# A nanobody against a DUF952 domain-containing protein

The target is a DUF952 domain-containing protein, with this sequence: MALIFHLTYKDAWEAAKPTGEYAAPSLVEEGFIHCSKDIPQLLKVSARLYPGDANLLVLDVDLDKLNSPIKEEPSRSGEIYPHIYGMLNADAVVRERVLKVDADGQHFLEV

The starting nanobody, numbered sequentially along its chain, is: EVQLVESGGGLVQAGGSLRLSCVASGITLSGKLMAWYRQPPGNERDWVATINDRGTYYADSVKGRFTVSRDNAKNTLYLQMNSLEPEDTATYYCWDPFHLIWGQGTLVTVSS

Here is the predicted structure of the unmutated complex.
């Protein structure tokens, strides 16, 4: 089972999940949904874009169940990130985890 | 600039009905996923309903009593609330998850 990881707001996923599909704002604005190849990469994104934000979820996306194509593309830093070019079908999400915030404001996932 | 403005809240007796409105500006509602949430006094915000191009979707606690709809010509989202119960007392928000924008909310108080 090959996984990629999507960082989203709890409320955005909650509103979309019953519909069977999800679209991040970037899908409209940029043409794709941003994902991370692993948790260390996701945590870099969360620290950069959402410092201290306690309202985040990590979605584990199963590539075998995903209906939309994936493209691995460089960010501005040159690091390669997976991008979903289309809607994320909800049944490709195999786990949802709250991204926790510690006393120092740093994001982490419980084991 | 995207803005969402809720209205139509108020005090109503149990068993009564209310229709909430959410007027959007700066975006077109047609074809977009939109949602209603509510926040009971002293509690977390709860999902109520979602509408998209494929249909309407409801939390179990409101299914059969609430109906979400939209009027594309007026760029307005509606929540028809029937058979209201005291447990429905909350501030109701419309929400655009694409732009991560909440409205200001409209208070609904259901008296027993």
């Amino acid at each position: 089972m090959a996984l990629i990881f999507h960082l989203t707001y709890k409320d955005a996923w909650e509103a979309a999940k019953p519909t069977g599909e999800y679209a991040a704002p970037s899908l409209v604005e940029e043409g794709f949904i941003h994902c991370s190849k692993d948790i260390p990469q996701l945590l870099k994104v969360s620290a950069r874009l959402y410092p201290g934000d306690a309202n985040l979820l990590v979605l584990d996306v199963d590539l075998d169940k995903l209906n939309s194509p994936i493209k691995e593309e460089p960010s501005r830093s040159g690091e390669i990130y997976p991008h979903i070019y289309g809607m994320l079908n909800a049944d490709a999400v195999v786990r949802e985890r709250v991204l926790k915030v510690d006393a120092d404001g740093q994001h982490f996932l419980e084991v | 600039e995207v803005q969402l403005v809720e209205s139509g809240g108020g005090l109503v007796q149990a068993g009564g009905s209310l229709r909430l409105s959410c007027v959007a500006s700066g975006i077109t509602l047609s074809g977009k996923l939109m949602a209603w949430y509510r926040q009971p006094p002293g509690n977390e915000r709860d999902w109520v309903a979602t509408i998209n191009d494929r249909g309407t979707y409801y939390a179990d606690s409101v299914k059969g009593r609430f109906t979400v709809s939209r009027d594309n010509a007026k760029n307005t989202l509606y929540l028809q609330m029937n058979s209201l119960e005291p447990e429905d007392t909350a501030t109701y928000y419309c929400w655009d998850p694409f732009h991560l924008i909440w409205g200001q909310g409209t208070l609904v108080t259901v008296s027993s």

Every structure and outcome here comes from a model's predictions, and none from an experiment.

## Round 1: R54K

We begin in the binder's CDR2 with R54K, which ranks about the same as the starting design. Arginine forms a salt bridge with E21 in a target loop, and lysine does too, so either positive side chain seems to serve. The starting design remains our template, the best so far and the basis for the next substitution.

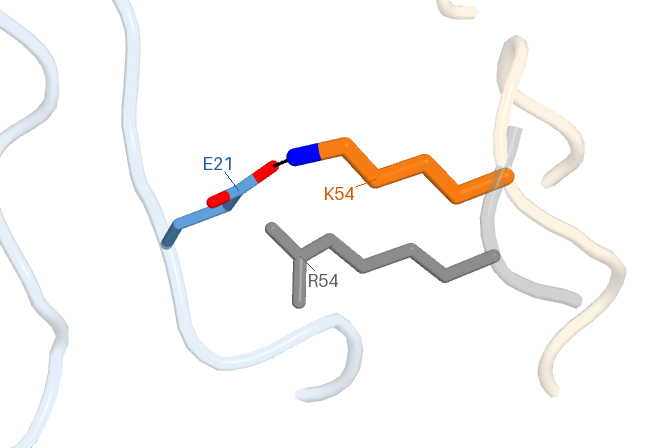
R54K beside target E21, with the old side chain in gray, the new one in orange and the target in blue. Only one of the repeated predictions is pictured each time, with dashes for its possible hydrogen bonds; the text counts only contacts that most of the models share.

## Round 2: W95L

In CDR3, W95L ranks better and becomes the template. Tryptophan packs against D11 and A12 on a target helix, while leucine keeps only D11. Around it, the binder's Y37 gains a hydrogen bond and packing with target E14, and its P97 reaches D11, although its F98 loses V28. Perhaps the smaller side chain lets its neighbours settle against the helix.

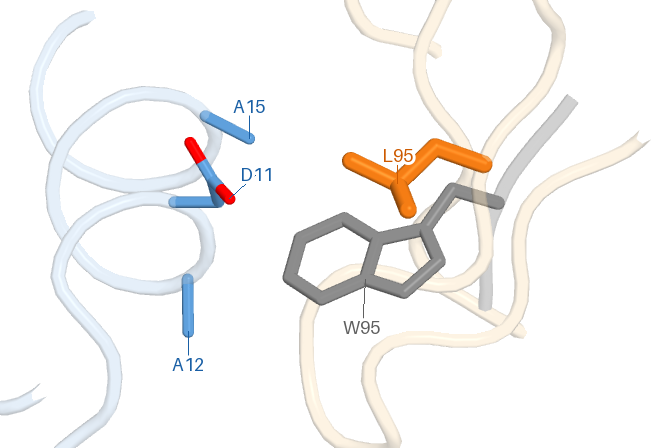
W95L with target D11, A12 and A15.

## Round 3: Y57R

Back in CDR2, Y57R ranks far worse, and we keep the template. Tyrosine lies against the target's helical P18 and T19; with arginine, the binder cannot be placed with confidence. A flexible, charged chain is probably a poor replacement for a flat ring resting on proline.

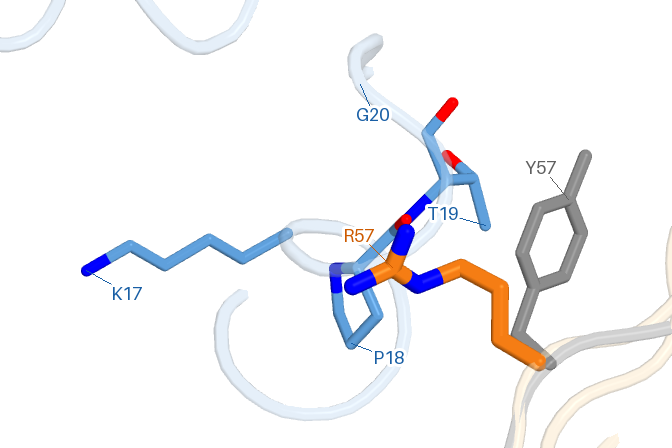
Y57R laid onto the template's pose, with target K17, P18, T19 and G20.

## Round 4: T50V

T50V, also in CDR2, ranks far worse and is dropped. Threonine hydrogen-bonds to the backbone of target A15. Valine has nearly the same shape but no hydroxyl, and only packs on that residue. The binder's Y37 also loses its hydrogen bond to the D11 backbone. With so little change in size, the missing hydroxyl is the likely cause.

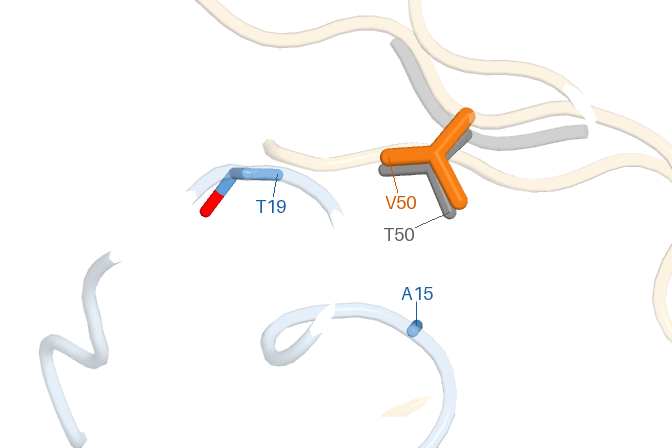
T50V with target A15 and T19.

## Round 5: H99Y and L100Y

Together, the CDR3 substitutions H99Y and L100Y rank better, and both enter the template. Histidine 99 only grazes target P25, whereas tyrosine packs against it. Leucine 100 contacts Y9, on a target strand, and N55, in a loop; tyrosine keeps Y9, gives up N55 and hydrogen-bonds to D11. The binder's F98 also regains V28 while leaving A12 and Y22. Both new rings look useful, but this round cannot divide the credit.

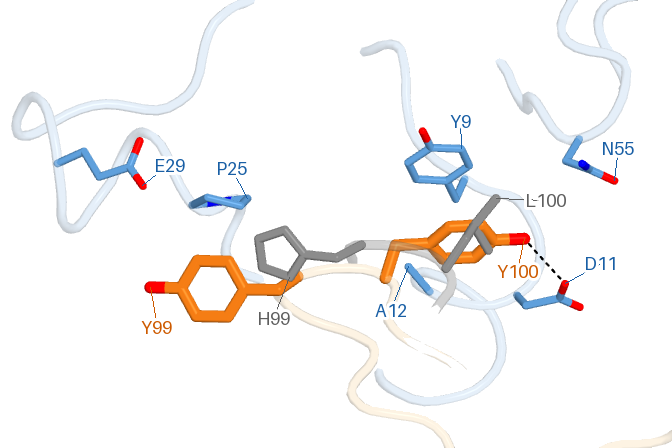
H99Y and L100Y with target Y9, D11, A12, P25, E29 and N55.

## Round 6: P97H

With P97H in CDR3, the design ranks far worse, so proline stays. It sits against target A12 and A15, while histidine keeps A12 and trades A15 for Y22. Alanines offer a shallow, nonpolar surface that plausibly suits a compact ring, and proline may also hold the loop in shape.

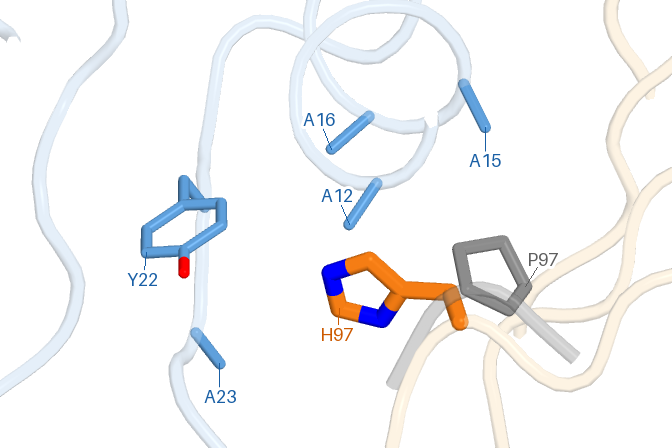
P97H with target A12, A15, A16, Y22 and A23.

## Round 7: Y100R

Y100R ranks worse than the template, which stands. Arginine still packs on target Y9, adds N55 and replaces tyrosine's hydrogen bond to D11 with a salt bridge. On paper that looks attractive. But the binder's Y37 loses its bond to E14, and its F98 shifts off V28. We can infer that pairing charges does not make up for the fit of a rigid ring.

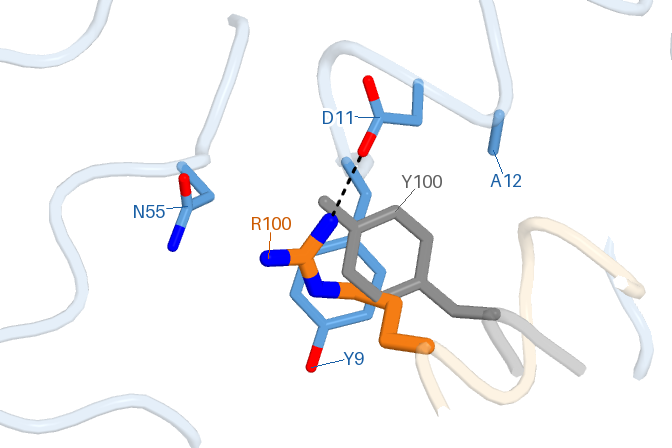
Y100R with target Y9, D11, A12 and N55.

## Round 8: R54W and Y57L

The CDR2 pair R54W and Y57L ranks far worse and is set aside. In the template, R54 packs and forms a salt bridge with target E21, and Y57 covers P18 and T19. The variant has no reliable pose to inspect. It removes a charge and the ring at 57 at once, and either loss could be responsible.

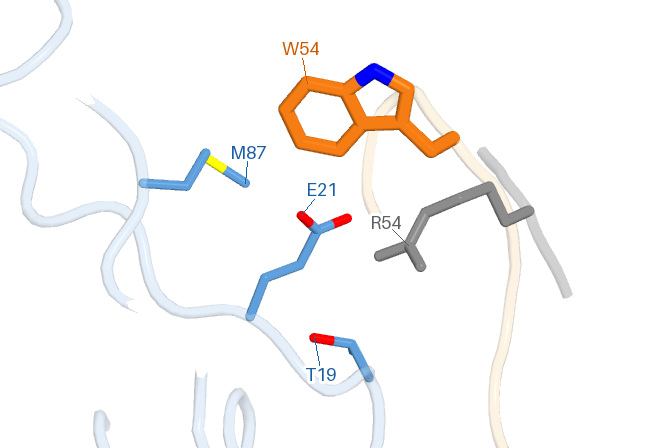
R54W with target T19, E21 and M87.

## Round 9: Y57A

On its own, Y57A ranks far worse, leaving the template unchanged. Alanine still touches target P18 but no longer reaches T19, as tyrosine does. No charge is introduced this time, which suggests that the broad surface of the ring itself matters.

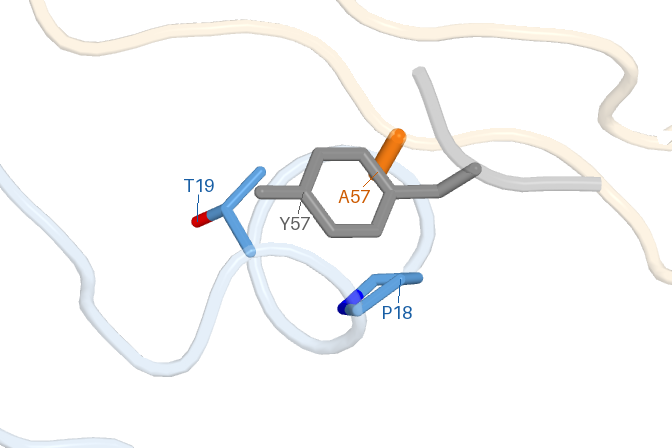
Y57A with target P18 and T19.

## Round 10: L33H and Y100L

Combining L33H in CDR1 with Y100L in CDR3 gives a design that ranks worse, and neither is kept. Leucine 33 rests on target A16, and histidine touches A15 as well. Leucine 100 packs on Y9 and A12 but cannot make tyrosine's hydrogen bond to D11. The binder's L95 and P97 also lose packing on that helix. The missing bond may contribute, though so may a polar histidine set against alanines.

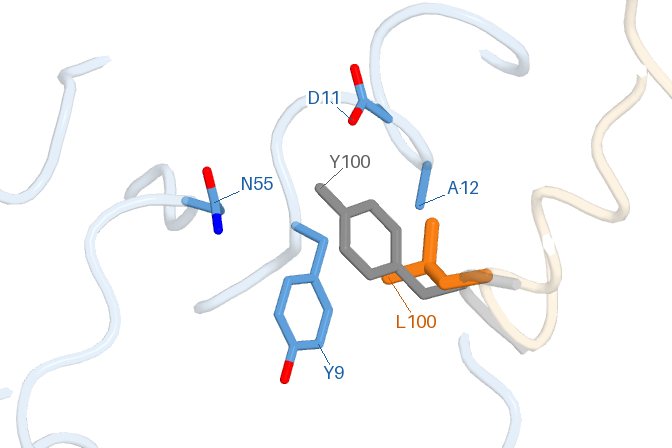
Y100L with target Y9, D11, A12 and N55.

## Round 11: Y99H and Y100G

Y99H with Y100G ranks far worse, so we hold on to both tyrosines. Histidine 99 still packs on target P25. Glycine 100, with no side chain, hardly meets Y9 and has no hydrogen bond to D11. The contacts point toward position 100, and glycine may also loosen CDR3, but the two effects are not separated.

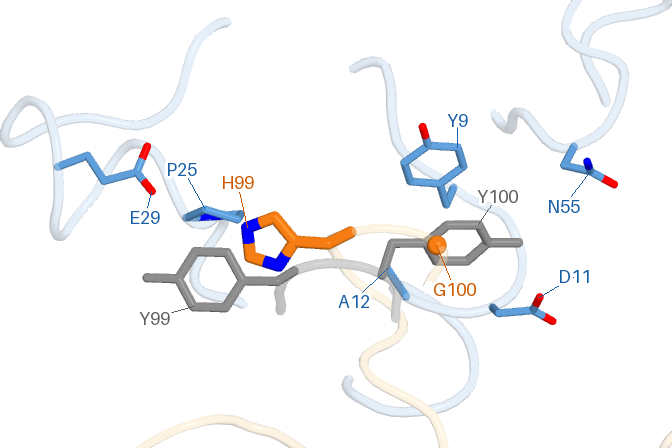
Y99H and Y100G with target Y9, D11, A12, P25, E29 and N55.

## Round 12: T50G and P97S

Next come T50G in CDR2 and P97S in CDR3, which rank worse and are not carried forward. Glycine gives up threonine's bond to the target's A15 backbone and makes no lasting contact. Serine only brushes A12 and A15, where proline packs. Farther along the loop, the binder's Y100 loses its hydrogen bond to D11. Both substitutions thin out the contact with the same helix, and we cannot say which costs more.

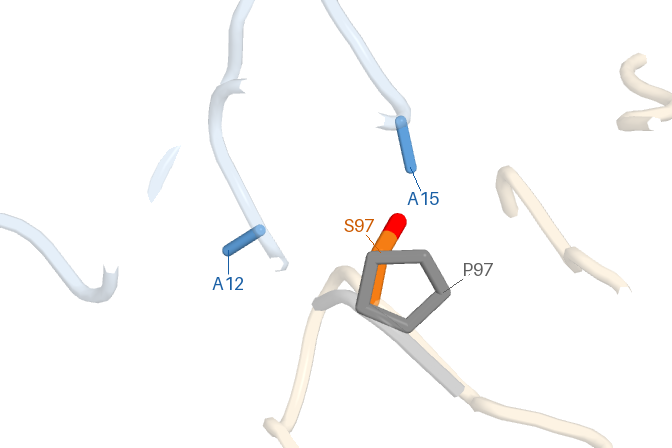
P97S with target A12 and A15.

## Round 13: Y99H and Y100T

The design carrying Y99H and Y100T ranks far worse, and the template stays. Histidine again preserves the packing on target P25. Threonine touches Y9, but its hydroxyl, on a much shorter side chain, does not replace tyrosine's bond to D11. The binder's framework W102 also comes away from D11, so the losses gather around that aspartate.

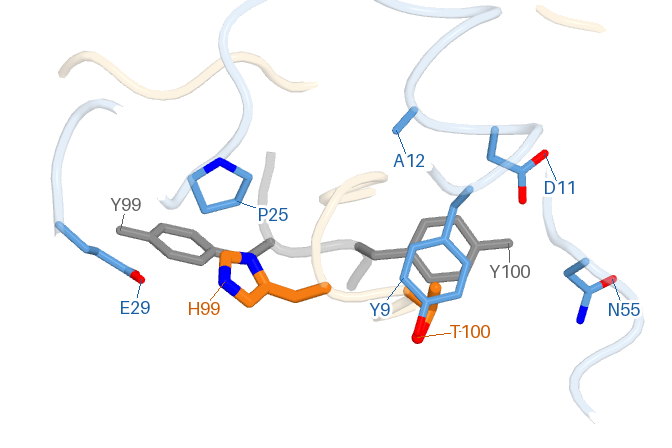
Y99H and Y100T with target Y9, D11, A12, P25, E29 and N55.

## Round 14: Y100T

Y100T alone also ranks far worse and is discarded. Contact with target Y9 survives, the hydrogen bond to D11 goes, and the binder's Y37 and F98 lose E14 and V28, respectively. Now we have isolated something: threonine at 100 is enough for a large drop, even with Y99 in place. A hydroxyl apparently needs the reach that the ring provides.

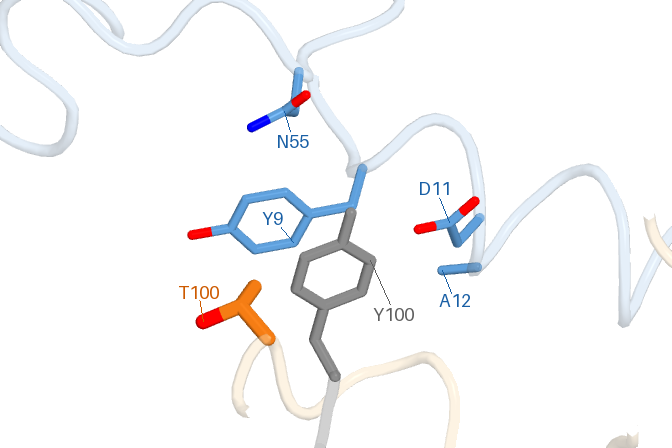
Y100T with target Y9, D11, A12 and N55.

## Round 15: F98L

F98L, in CDR3, ranks better and gives us a new template. Phenylalanine packs on the target's loop residues A23 and A24 and its helical P25 and V28. Leucine keeps all of these except V28. The contacts alone do not explain the gain, though a smaller, more adaptable hydrophobic side chain may sit more comfortably on this patch.

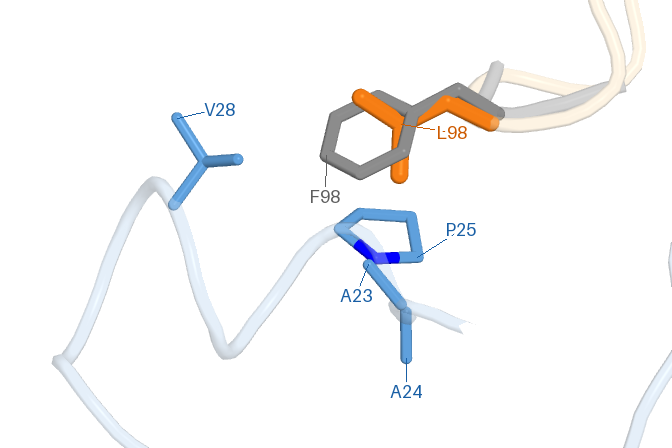
F98L with target A23, A24, P25 and V28.

## Round 16: L33Q and Y57S

Paired, L33Q in CDR1 and Y57S in CDR2 rank far worse, and we take neither. Glutamine only skims target A15, A16 and T19, where leucine packs on A16. Serine scarcely reaches P18 and T19, which tyrosine covers. The result fits the earlier losses at 57, so it says little about glutamine at 33 by itself.

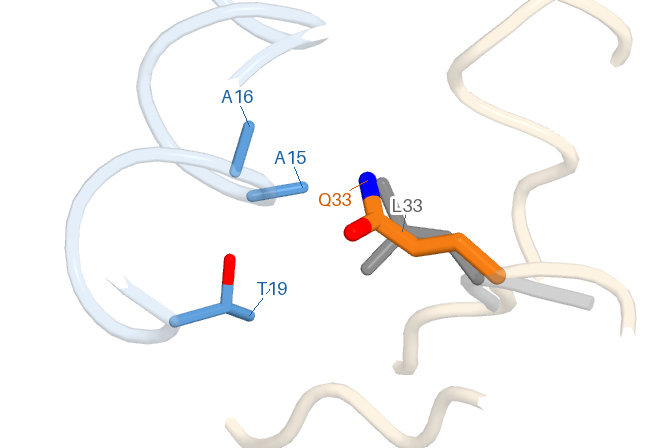
L33Q with target A15, A16 and T19.

## Round 17: Y100Q

With Y100Q the design ranks worse, so tyrosine remains. Glutamine packs on target Y9 and could in principle donate a hydrogen bond, yet the bond to D11 is lost. The binder's L95 loses its packing on D11 too. A flexible polar chain seems unable to hold the geometry that tyrosine does.

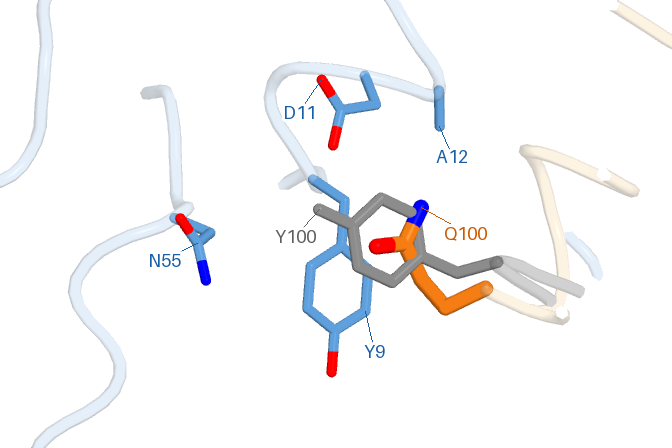
Y100Q with target Y9, D11, A12 and N55.

## Round 18: Y57F

Y57F makes no real difference to the ranking, and the template keeps its tyrosine. Phenylalanine packs on target P18 and T19 just as tyrosine does. Set beside alanine and arginine, this suggests that the ring does the work here and the hydroxyl is dispensable.

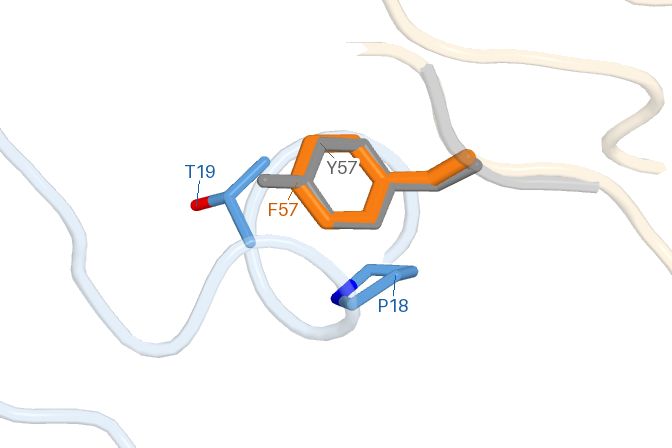
Y57F with target P18 and T19.

## Round 19: L95R and Y100N

The CDR3 substitutions L95R and Y100N rank far worse and are left out. Arginine 95 turns leucine's packing on target D11 into a salt bridge. Asparagine 100 holds no stable contact, giving up both Y9 and the hydrogen bond to D11, and the binder's L98 slips off P25. Whatever the salt bridge contributes, it does not offset the other changes.

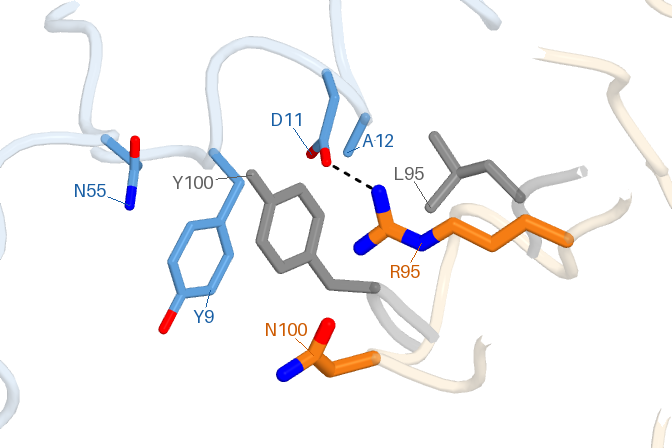
L95R and Y100N with target Y9, D11, A12 and N55.

## What this target wants from a binder

The best design overall is the template from round 15, carrying W95L, F98L, H99Y and L100Y, all in CDR3. It ranks far better than the start, and its interface is predicted with confidence.

Its sequence is: EVQLVESGGGLVQAGGSLRLSCVASGITLSGKLMAWYRQPPGNERDWVATINDRGTYYADSVKGRFTVSRDNAKNTLYLQMNSLEPEDTATYYCLDPLYYIWGQGTLVTVSS

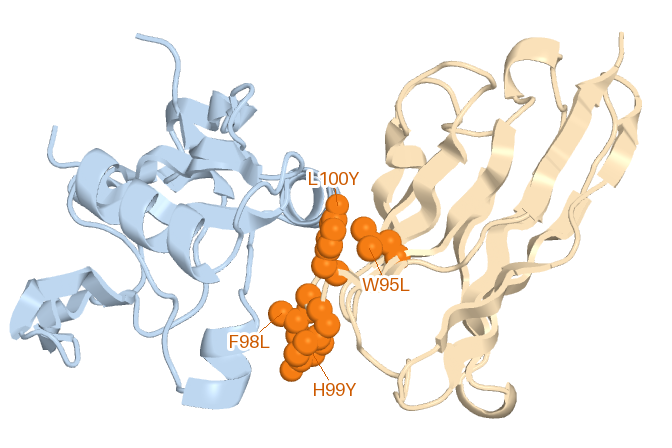
The final complex, with the target in pale blue, the binder in pale orange and the side chains that differ from the start as orange spheres.

The predictions favor a binder that covers the target's helical surface from D11 to T19 with mostly nonpolar side chains and a few well-placed hydrogen bonds. The clearest preferences are an aromatic ring at binder position 57, tyrosine or phenylalanine, over P18 and T19; threonine at 50, bonded to the A15 backbone; and tyrosine at 100, which both packs on Y9 and bonds to D11.

Elsewhere in CDR3, they favor proline at 97 against A12 and A15, and leucine over the larger aromatics at 95 and 98. Tyrosine at 99 covers P25, though its own contribution is never isolated. Arginine and lysine do about equally well at 54, opposite E21. The binder's L33 rests on A16 but is changed only in pairs, and its framework Y37, W47 and W102 support the interface without being tested.

The predictions argue against removing the ring at 57 or the hydroxyl at 50, putting histidine at 97, and replacing Y100 with a short or flexible side chain, even one that forms a salt bridge. On this surface, fit appears to matter more than added bulk or charge.